Substitutions in a nanobody directed at a cotton pentatricopeptide-repeat region

The site posed the problem of covering a largely nonpolar helical surface with polar and charged groups around it. The target was the pentatricopeptide-repeat region of a PRORP domain-containing protein from Gossypium. All structures and outcomes were computed from modelled complexes, not measured.

Target sequence: MLKGLCKTGNTGRAVRFLRLMESRGYEPNIVAYNTILDCLCKNGLLKEALDLFSEVKVKGIRPDIFTYTCLIHGMCFGPAGGGNKAFE

Starting nanobody: QVQLVESGGGLVQAGGSLRLSCAASGATFSVLAWTWFRQAPGKEREFVAAVASKGPRTTYLPSVKGRFTISRDNAKNTVYLQMSSLKPEDTAVYYCGGFYSTGDTIVLGFGYWGQGTQVTVSS

In silico complex, binder last:
């Protein structure tokens, strides 16, 4: 399960699993994306998290409060966060 | 750029209530989600609550759930934190923040931290 991989610090495996699902014709839902976003943010991978969030928006998958809360935590409280930032 | 101004703090006795406000101003932007966080002296910043700009869903720090209510007024670009049943451990400087978009659905920004507003809860 994606959550278990993220908890053990296997962010690379979690992302690869998401990509494997897509390659086999499965469309990940917002719950799957939120799990990966949370993992990326907690490990300080903010650029990767924002790239993945952009993918969610491009695919027309509606973000929810958990999506935004993950990103807020990563930007404000995570290893790479701690201040106001502008992203493009 | 976005500027954030927090207000509404003060000194209150335990069990009391306060309502915090935070107004965002600046050039054209869309707030996607609002957050409150706090920082007590000598401690790390702590997430308190968040609300999306659309829909009713909220998230809360477990220790404040049921006592604090986050809300927003999108027309005024303002977020609120209604605090009740206040405890001495709620003493902190409270800051607001937001997750913003500057007009492109792919381009995202995070707003500026304000000066904060002091909440002091005496026993």
């Amino acid at each position: 399960m994606l959550k278990g991989l993220c908890k053990t610090g296997n962010t690379g495996r979690a992302v690869r699993f998401l990509r494997l699902m897509e390659s086999r014709g499965y469309e990940p839902n917002i719950v799957a994306y939120n799990t990966i976003l949370d993992c990326l943010c907690k490990n300080g991978l903010l650029k990767e998290a924002l790239d993945l969030f952009s993918e969610v928006k491009v695919k027309g998958i509606r973000p929810d409060i958990f999506t935004y809360t993950c990103l807020i935590h990563g930007m404000c409280f995570g290893p790479a966060g701690g201040g106001n930032k502008a992203f493009e | 750029q976005v500027q954030l101004v927090e207000s509404g703090g003060g000194l209150v006795q335990a069990g009391g209530s306060l309502r915090l406000s935070c107004a965002a101003s600046g050039a054209t932007f869309s707030v996607l989600a609002w957050t409150w966080f706090r920082q007590a002296p000598g401690k790390e910043r702590e997430f308190v609550a968040a609300v999306a700009s659309k829909g009713p869903r909220t998230t809360y720090l477990p220790s404040v759930k049921g006592r604090f209510t986050i809300s927003r007024d999108n027309a005024k670009n303002t977020v609120y934190l209604q605090m009740s049943s206040l405890k001495p451990e709620d003493t902190a400087v409270y800051y607001c923040g937001g997750f913003y978009s500057t007009g492109d659905t792919i381009v995202l920004g995070f707003g500026y931290w304000g000066q904060g507003t002091q909440v002091t809860v005496s026993s």

Numbering is sequential along each chain, and all substitutions are in the nanobody. The starting design, which was the initial running best, met the target's helices through its three CDR loops and part of its framework.

The mutant with A50Y and K54W in CDR2 and F99D and F110H in CDR3 was a poorer predicted binder than the start. F99 had rested against target F53, Y68, L71 and M75, and F110 against target M75 and C76. The mutant could not be placed reliably. A carboxylate in that nonpolar patch was a plausible cause, though not an isolated one.

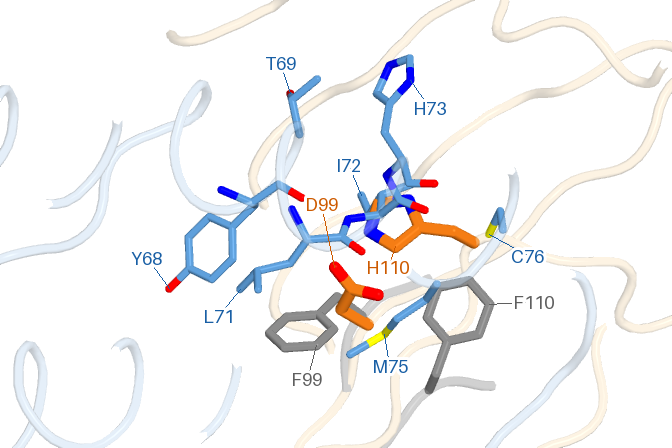
F99D and F110H laid onto the earlier pose near target Y68, L71, M75 and C76, with old side chains gray, new ones orange and target residues blue. These views use one predicted model apiece and draw its polar contacts as dashes; the description keeps to bonds found in a majority of the models.

With A52L in CDR2 and F99L, G109S and F110V in CDR3, predicted affinity was about unchanged, and the start was retained. L52 reached target D64, I65 and Y68, whereas alanine had only grazed I65. L99 lost target F53 and M75 but gained I72, V110 kept only C76, and S109 made no lasting contact. Gains in CDR2 may have offset losses elsewhere.

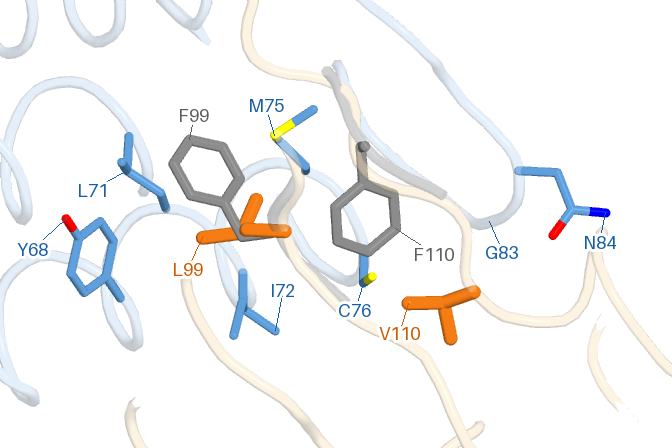
F99L and F110V beside target Y68, L71, I72, M75 and C76.

K54Q with T58W, both in CDR2, made the nanobody less likely to bind, by the model. K54 had no stable contact, and T58 only brushed target I65. The mutant's placement was uncertain, and these sparse contacts did not explain the loss.

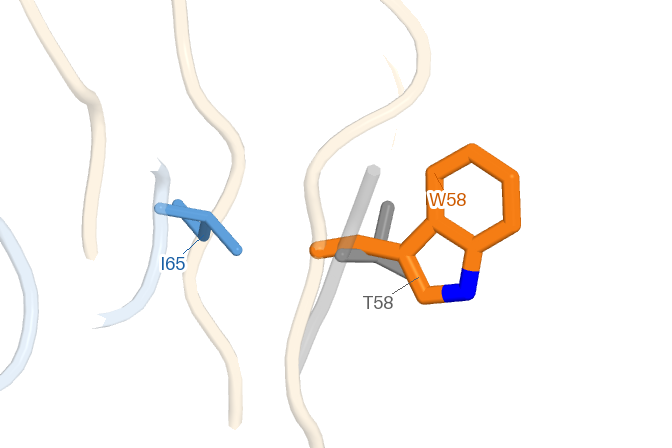
T58W laid onto the earlier pose beside target I65.

The CDR3 pair I106P and F110V lowered predicted affinity. I106 had only skimmed target S54, and no dependable complex emerged. Valine removed the ring that had covered target M75 and C76, but it had been tolerated alongside other changes, so proline's restriction of the loop may have contributed.

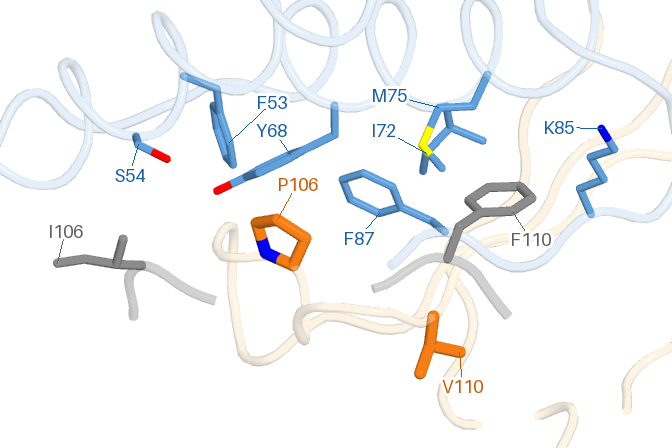
I106P and F110V with target F53, S54, I72 and M75.

Combining F99W and F110L gave a poorer predicted binder, with no well-defined position on the target. Both side chains stayed hydrophobic, which suggested that shape also mattered around target M75, where the two phenylalanines had met.

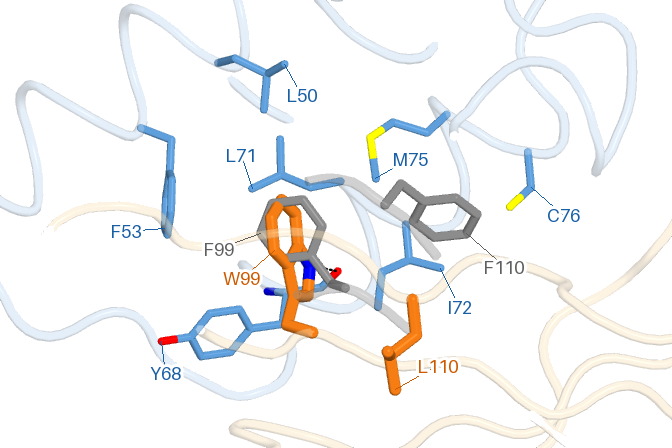
F99W and F110L among target F53, Y68, L71, M75 and C76.

G111E alone, in CDR3, lowered predicted affinity. The glycine had lain lightly against target N84, and the mutant could not be positioned with confidence. The loop may have lacked room for glutamate or needed glycine's backbone freedom.

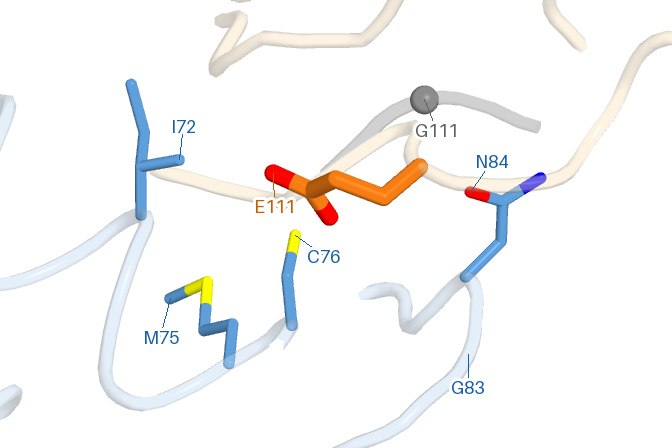
G111E laid onto the earlier pose near target C76, G83 and N84.

The F110Y mutant was less likely to bind, by the model, and its binding mode was unresolved. Besides covering target M75 and C76, F110 had formed a backbone hydrogen bond with target K85. Tyrosine added only a hydroxyl, which may have been crowded or buried without a partner.

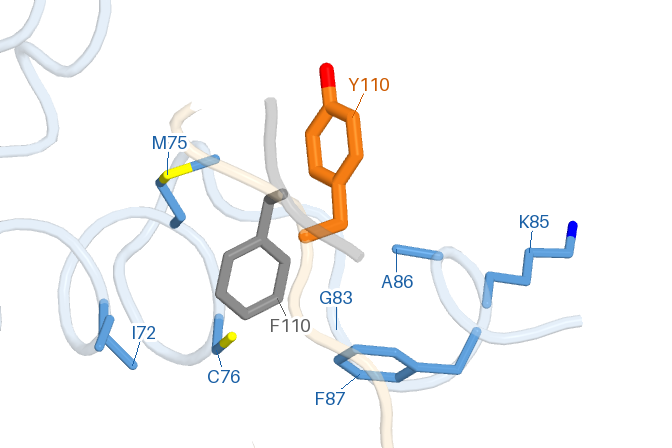
F110Y near target M75, C76, K85 and F87.

F99R with V107M, both in CDR3, produced a poorer predicted binder with no reliable placement. V107 had only marginal contact with target F87 and E88. The likelier cause was arginine, which brought a charge to the hydrophobic patch around target L71 and M75.

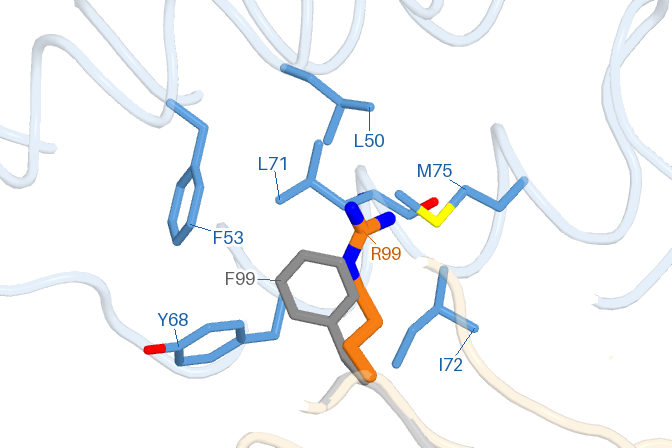
F99R laid onto the earlier pose among target F53, Y68, L71 and M75.

For G109D, predicted affinity was lower and the complex poorly defined. This CDR3 glycine had brushed target K85, A86 and F87. Since serine had been accepted there in combination, aspartate's charge or greater size seemed a likelier problem than the loss of glycine itself.

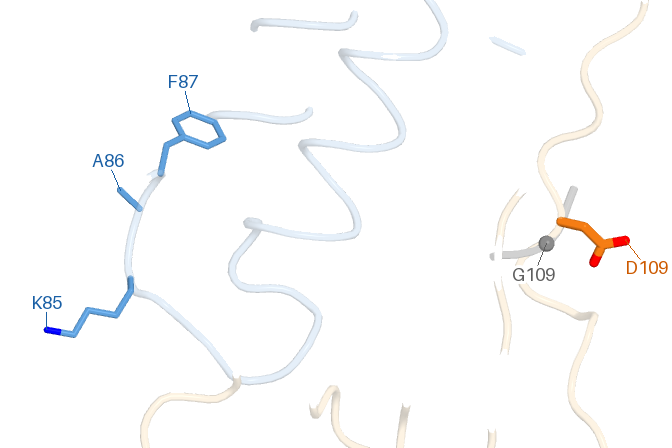
G109D beside target K85, A86 and F87.

A52S made a poorer predicted binder, which the model could not seat securely. Alanine had lain at the edge of target I65, and leucine had extended that contact. A hydroxyl was probably less suited to this aliphatic neighbor.

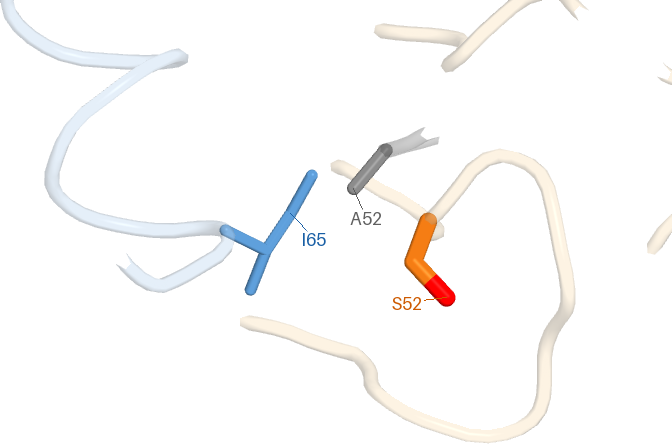
A52S beside target I65.

R57G, in CDR2, raised predicted affinity, and the mutant became the running best. Arginine had leaned on target I65, which glycine only grazed. Elsewhere, nanobody L32 gained target F53, while nanobody T59 lost target F66. Removing a long, charged side chain, or freeing the backbone, may have let the nanobody settle differently.

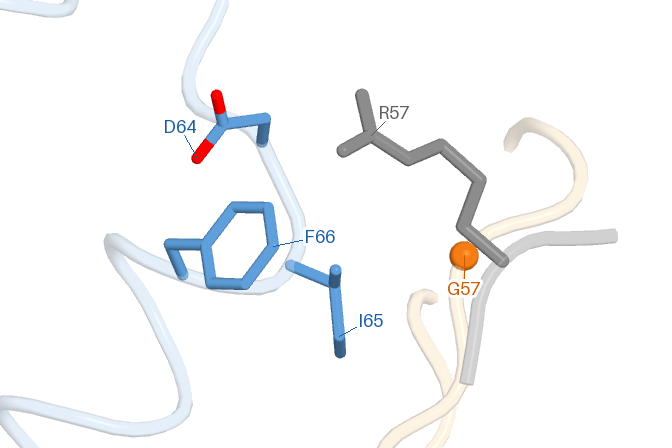
R57G near target D64, I65 and F66.

On this background, L32P in CDR1, G55R and T58G in CDR2, and F110L in CDR3 together gave a much poorer predicted binder. L32 had contacted target F53 and Y68, and F110 target I72, M75 and C76. Both hydrophobic contacts were altered at once and no credible complex remained, so the cause could not be assigned.

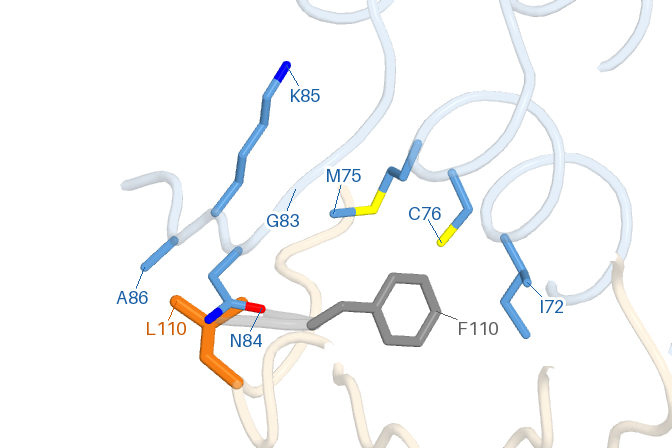
F110L laid onto the earlier pose near target I72, M75 and C76.

I106V left predicted affinity essentially level and was not carried forward. In the running best, I106 lay against target F53 and S54, whereas the shorter valine made no persistent contact. That contact therefore appeared to contribute little.

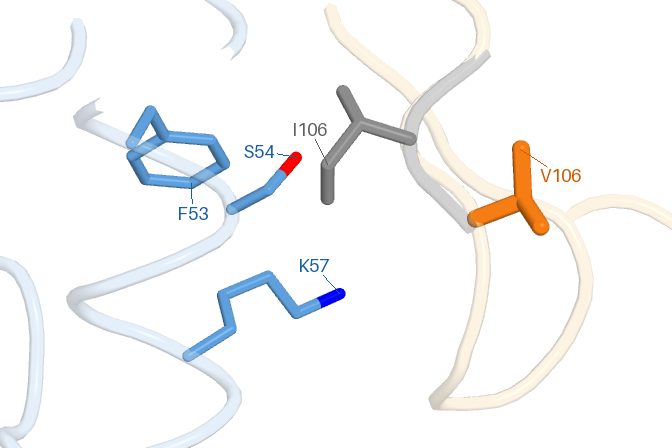
I106V near target F53, S54 and K57.

The mutant with W34M in CDR1 and I106P, V107R and G111A in CDR3 was far less likely to bind, by the model, and had no settled position. W34 had made no stable target contact, but tryptophan there might support the nanobody's own core. Proline at 106 and loss of G111 had each featured in an earlier decline, so altered loop shape was another possibility.

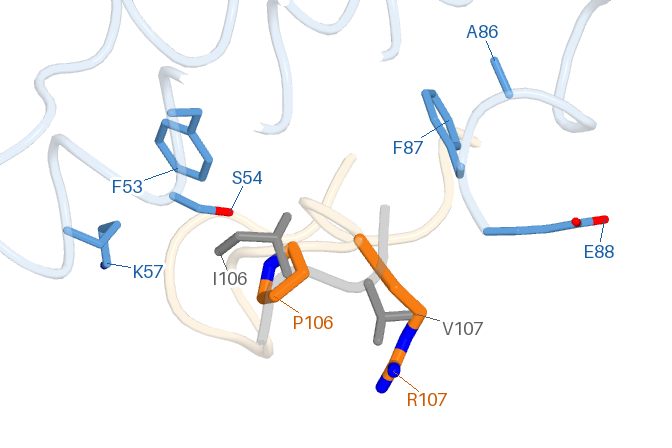
I106P and V107R with target F53, S54, F87 and E88.

With A33Y, in CDR1, predicted affinity was lower. Alanine had sat directly against target Y68, and the mutant's orientation was uncertain. A second aromatic ring was probably too large for the space.

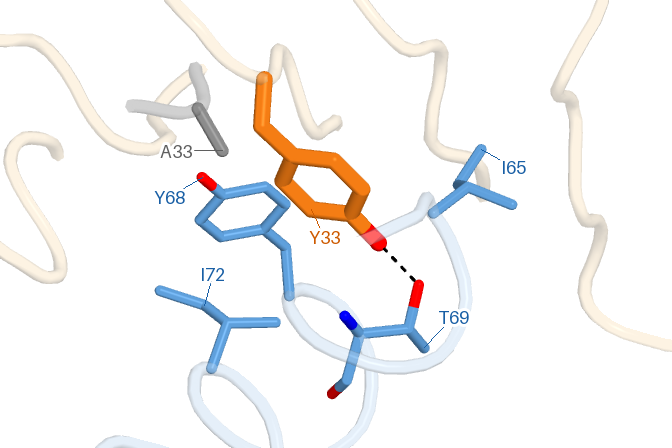
A33Y among target I65, Y68, T69 and I72.

A52P and G57S in CDR2, with D104G and L108Q in CDR3, yielded a much poorer predicted binder that could not be located reliably. A52 had contacted target Y68, and L108 target L50 and M75. Glutamine put a polar amide at a nonpolar contact, and the other substitutions could have changed the loop backbones, so any might have contributed.

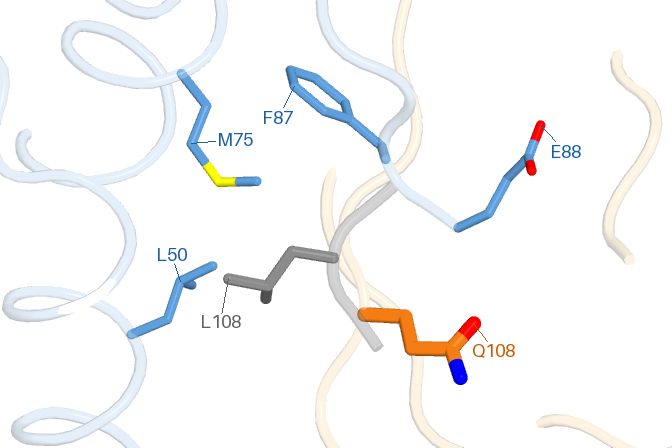
L108Q near target L50, M75 and F87.

L32E in CDR1, A52L and T59S in CDR2, and S101Y in CDR3 gave a better predicted binder, which became the running best. E32 gave up leucine's contact with target F53 but formed a salt bridge with target K57 and a hydrogen bond to target Y68, against which it still lay. L52 spanned target I65 and Y68. S59 kept target I65 but lost the hydrogen bond to T69, and Y101 had no lasting contact. The new polar pairing and wider hydrophobic coverage plausibly helped, although no single substitution could be credited.

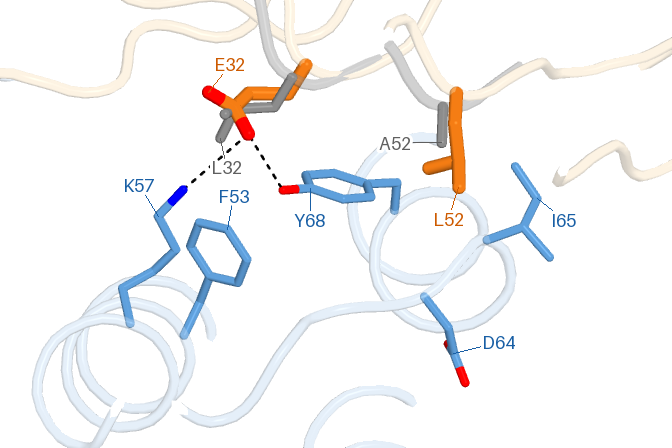
L32E and A52L with target F53, K57, I65 and Y68.

After P56G, in CDR2, the nanobody was about as likely to bind, by the model, and the running best stood. Neither residue contacted the target steadily. Nanobody R45 gained a hydrogen bond to the backbone of target G82, and nanobody L52 reached target D64, without evident benefit.

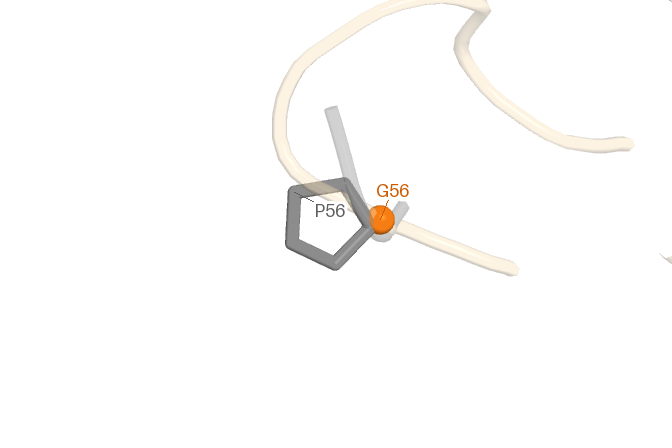
P56G, with no target residue close enough to be drawn.

Y100V with V107R, both in CDR3, raised predicted affinity, and both were kept. Position 100 made no stable contact before or after. V107 had rested on target A86, whereas R107 lay against target E88, a complementary charge, though no salt bridge was seen. Nanobody Y101 also gained target F53, and nanobody I106 gained target L50 and M75, suggesting that the loop had shifted. V107R had earlier appeared in a much poorer predicted binder, so its effect probably depended on the accompanying changes.

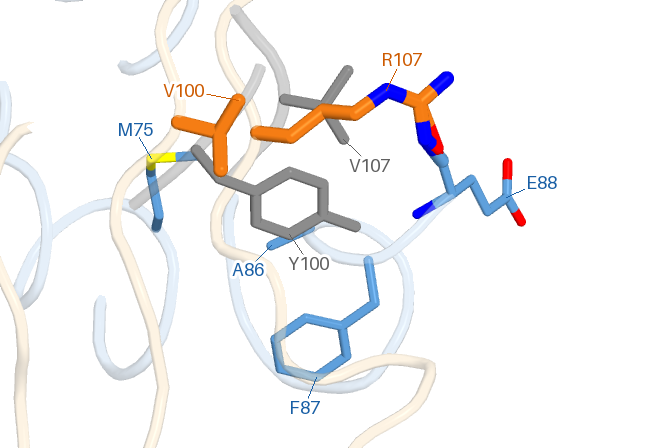
V107R and Y100V with target M75, A86, F87 and E88.

This mutant was the best overall, carrying L32E, A52L, R57G, T59S, Y100V, S101Y and V107R. It was a much better predicted binder than the start, although its modelled interface was only moderately confident.

Final nanobody: QVQLVESGGGLVQAGGSLRLSCAASGATFSVEAWTWFRQAPGKEREFVAAVLSKGPGTSYLPSVKGRFTISRDNAKNTVYLQMSSLKPEDTAVYYCGGFVYTGDTIRLGFGYWGQGTQVTVSS

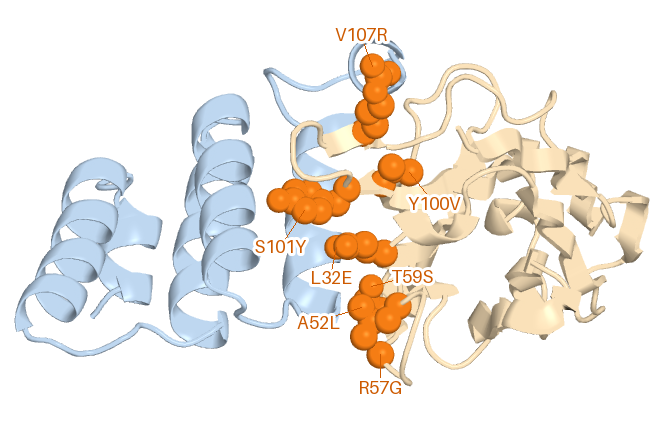
The whole final complex, with the target pale blue, the nanobody pale orange and side chains that differ from the start as orange spheres.

The predictions favored a hydrophobic center carried by CDR3, with F99 against target F53, Y68, L71 and M75, L108 against target I72, M75 and C76, and F110 against target C76 and F87. Smaller aliphatic residues at 99 and 110 broke even only in a mutant that also carried A52L and G109S. Framework F37 and F47 covered target F77. Around target Y68 and I65, the favored design had a small residue at 33, leucine at 52 and glycine at 57, with S59 hydrogen-bonded to target T69 in the final model. Its charged residues faced complementary ones at the rim, E32 toward target K57 and R107 toward target E88, although neither was tested alone.

The predictions disfavored added hydroxyls at nanobody positions 52 and 110, a bulky ring at 33, and acidic side chains at 109 and 111. On the weaker evidence of combined substitutions, they also argued against charge at 99, a polar residue at 108, and proline at 32, 52 or 106.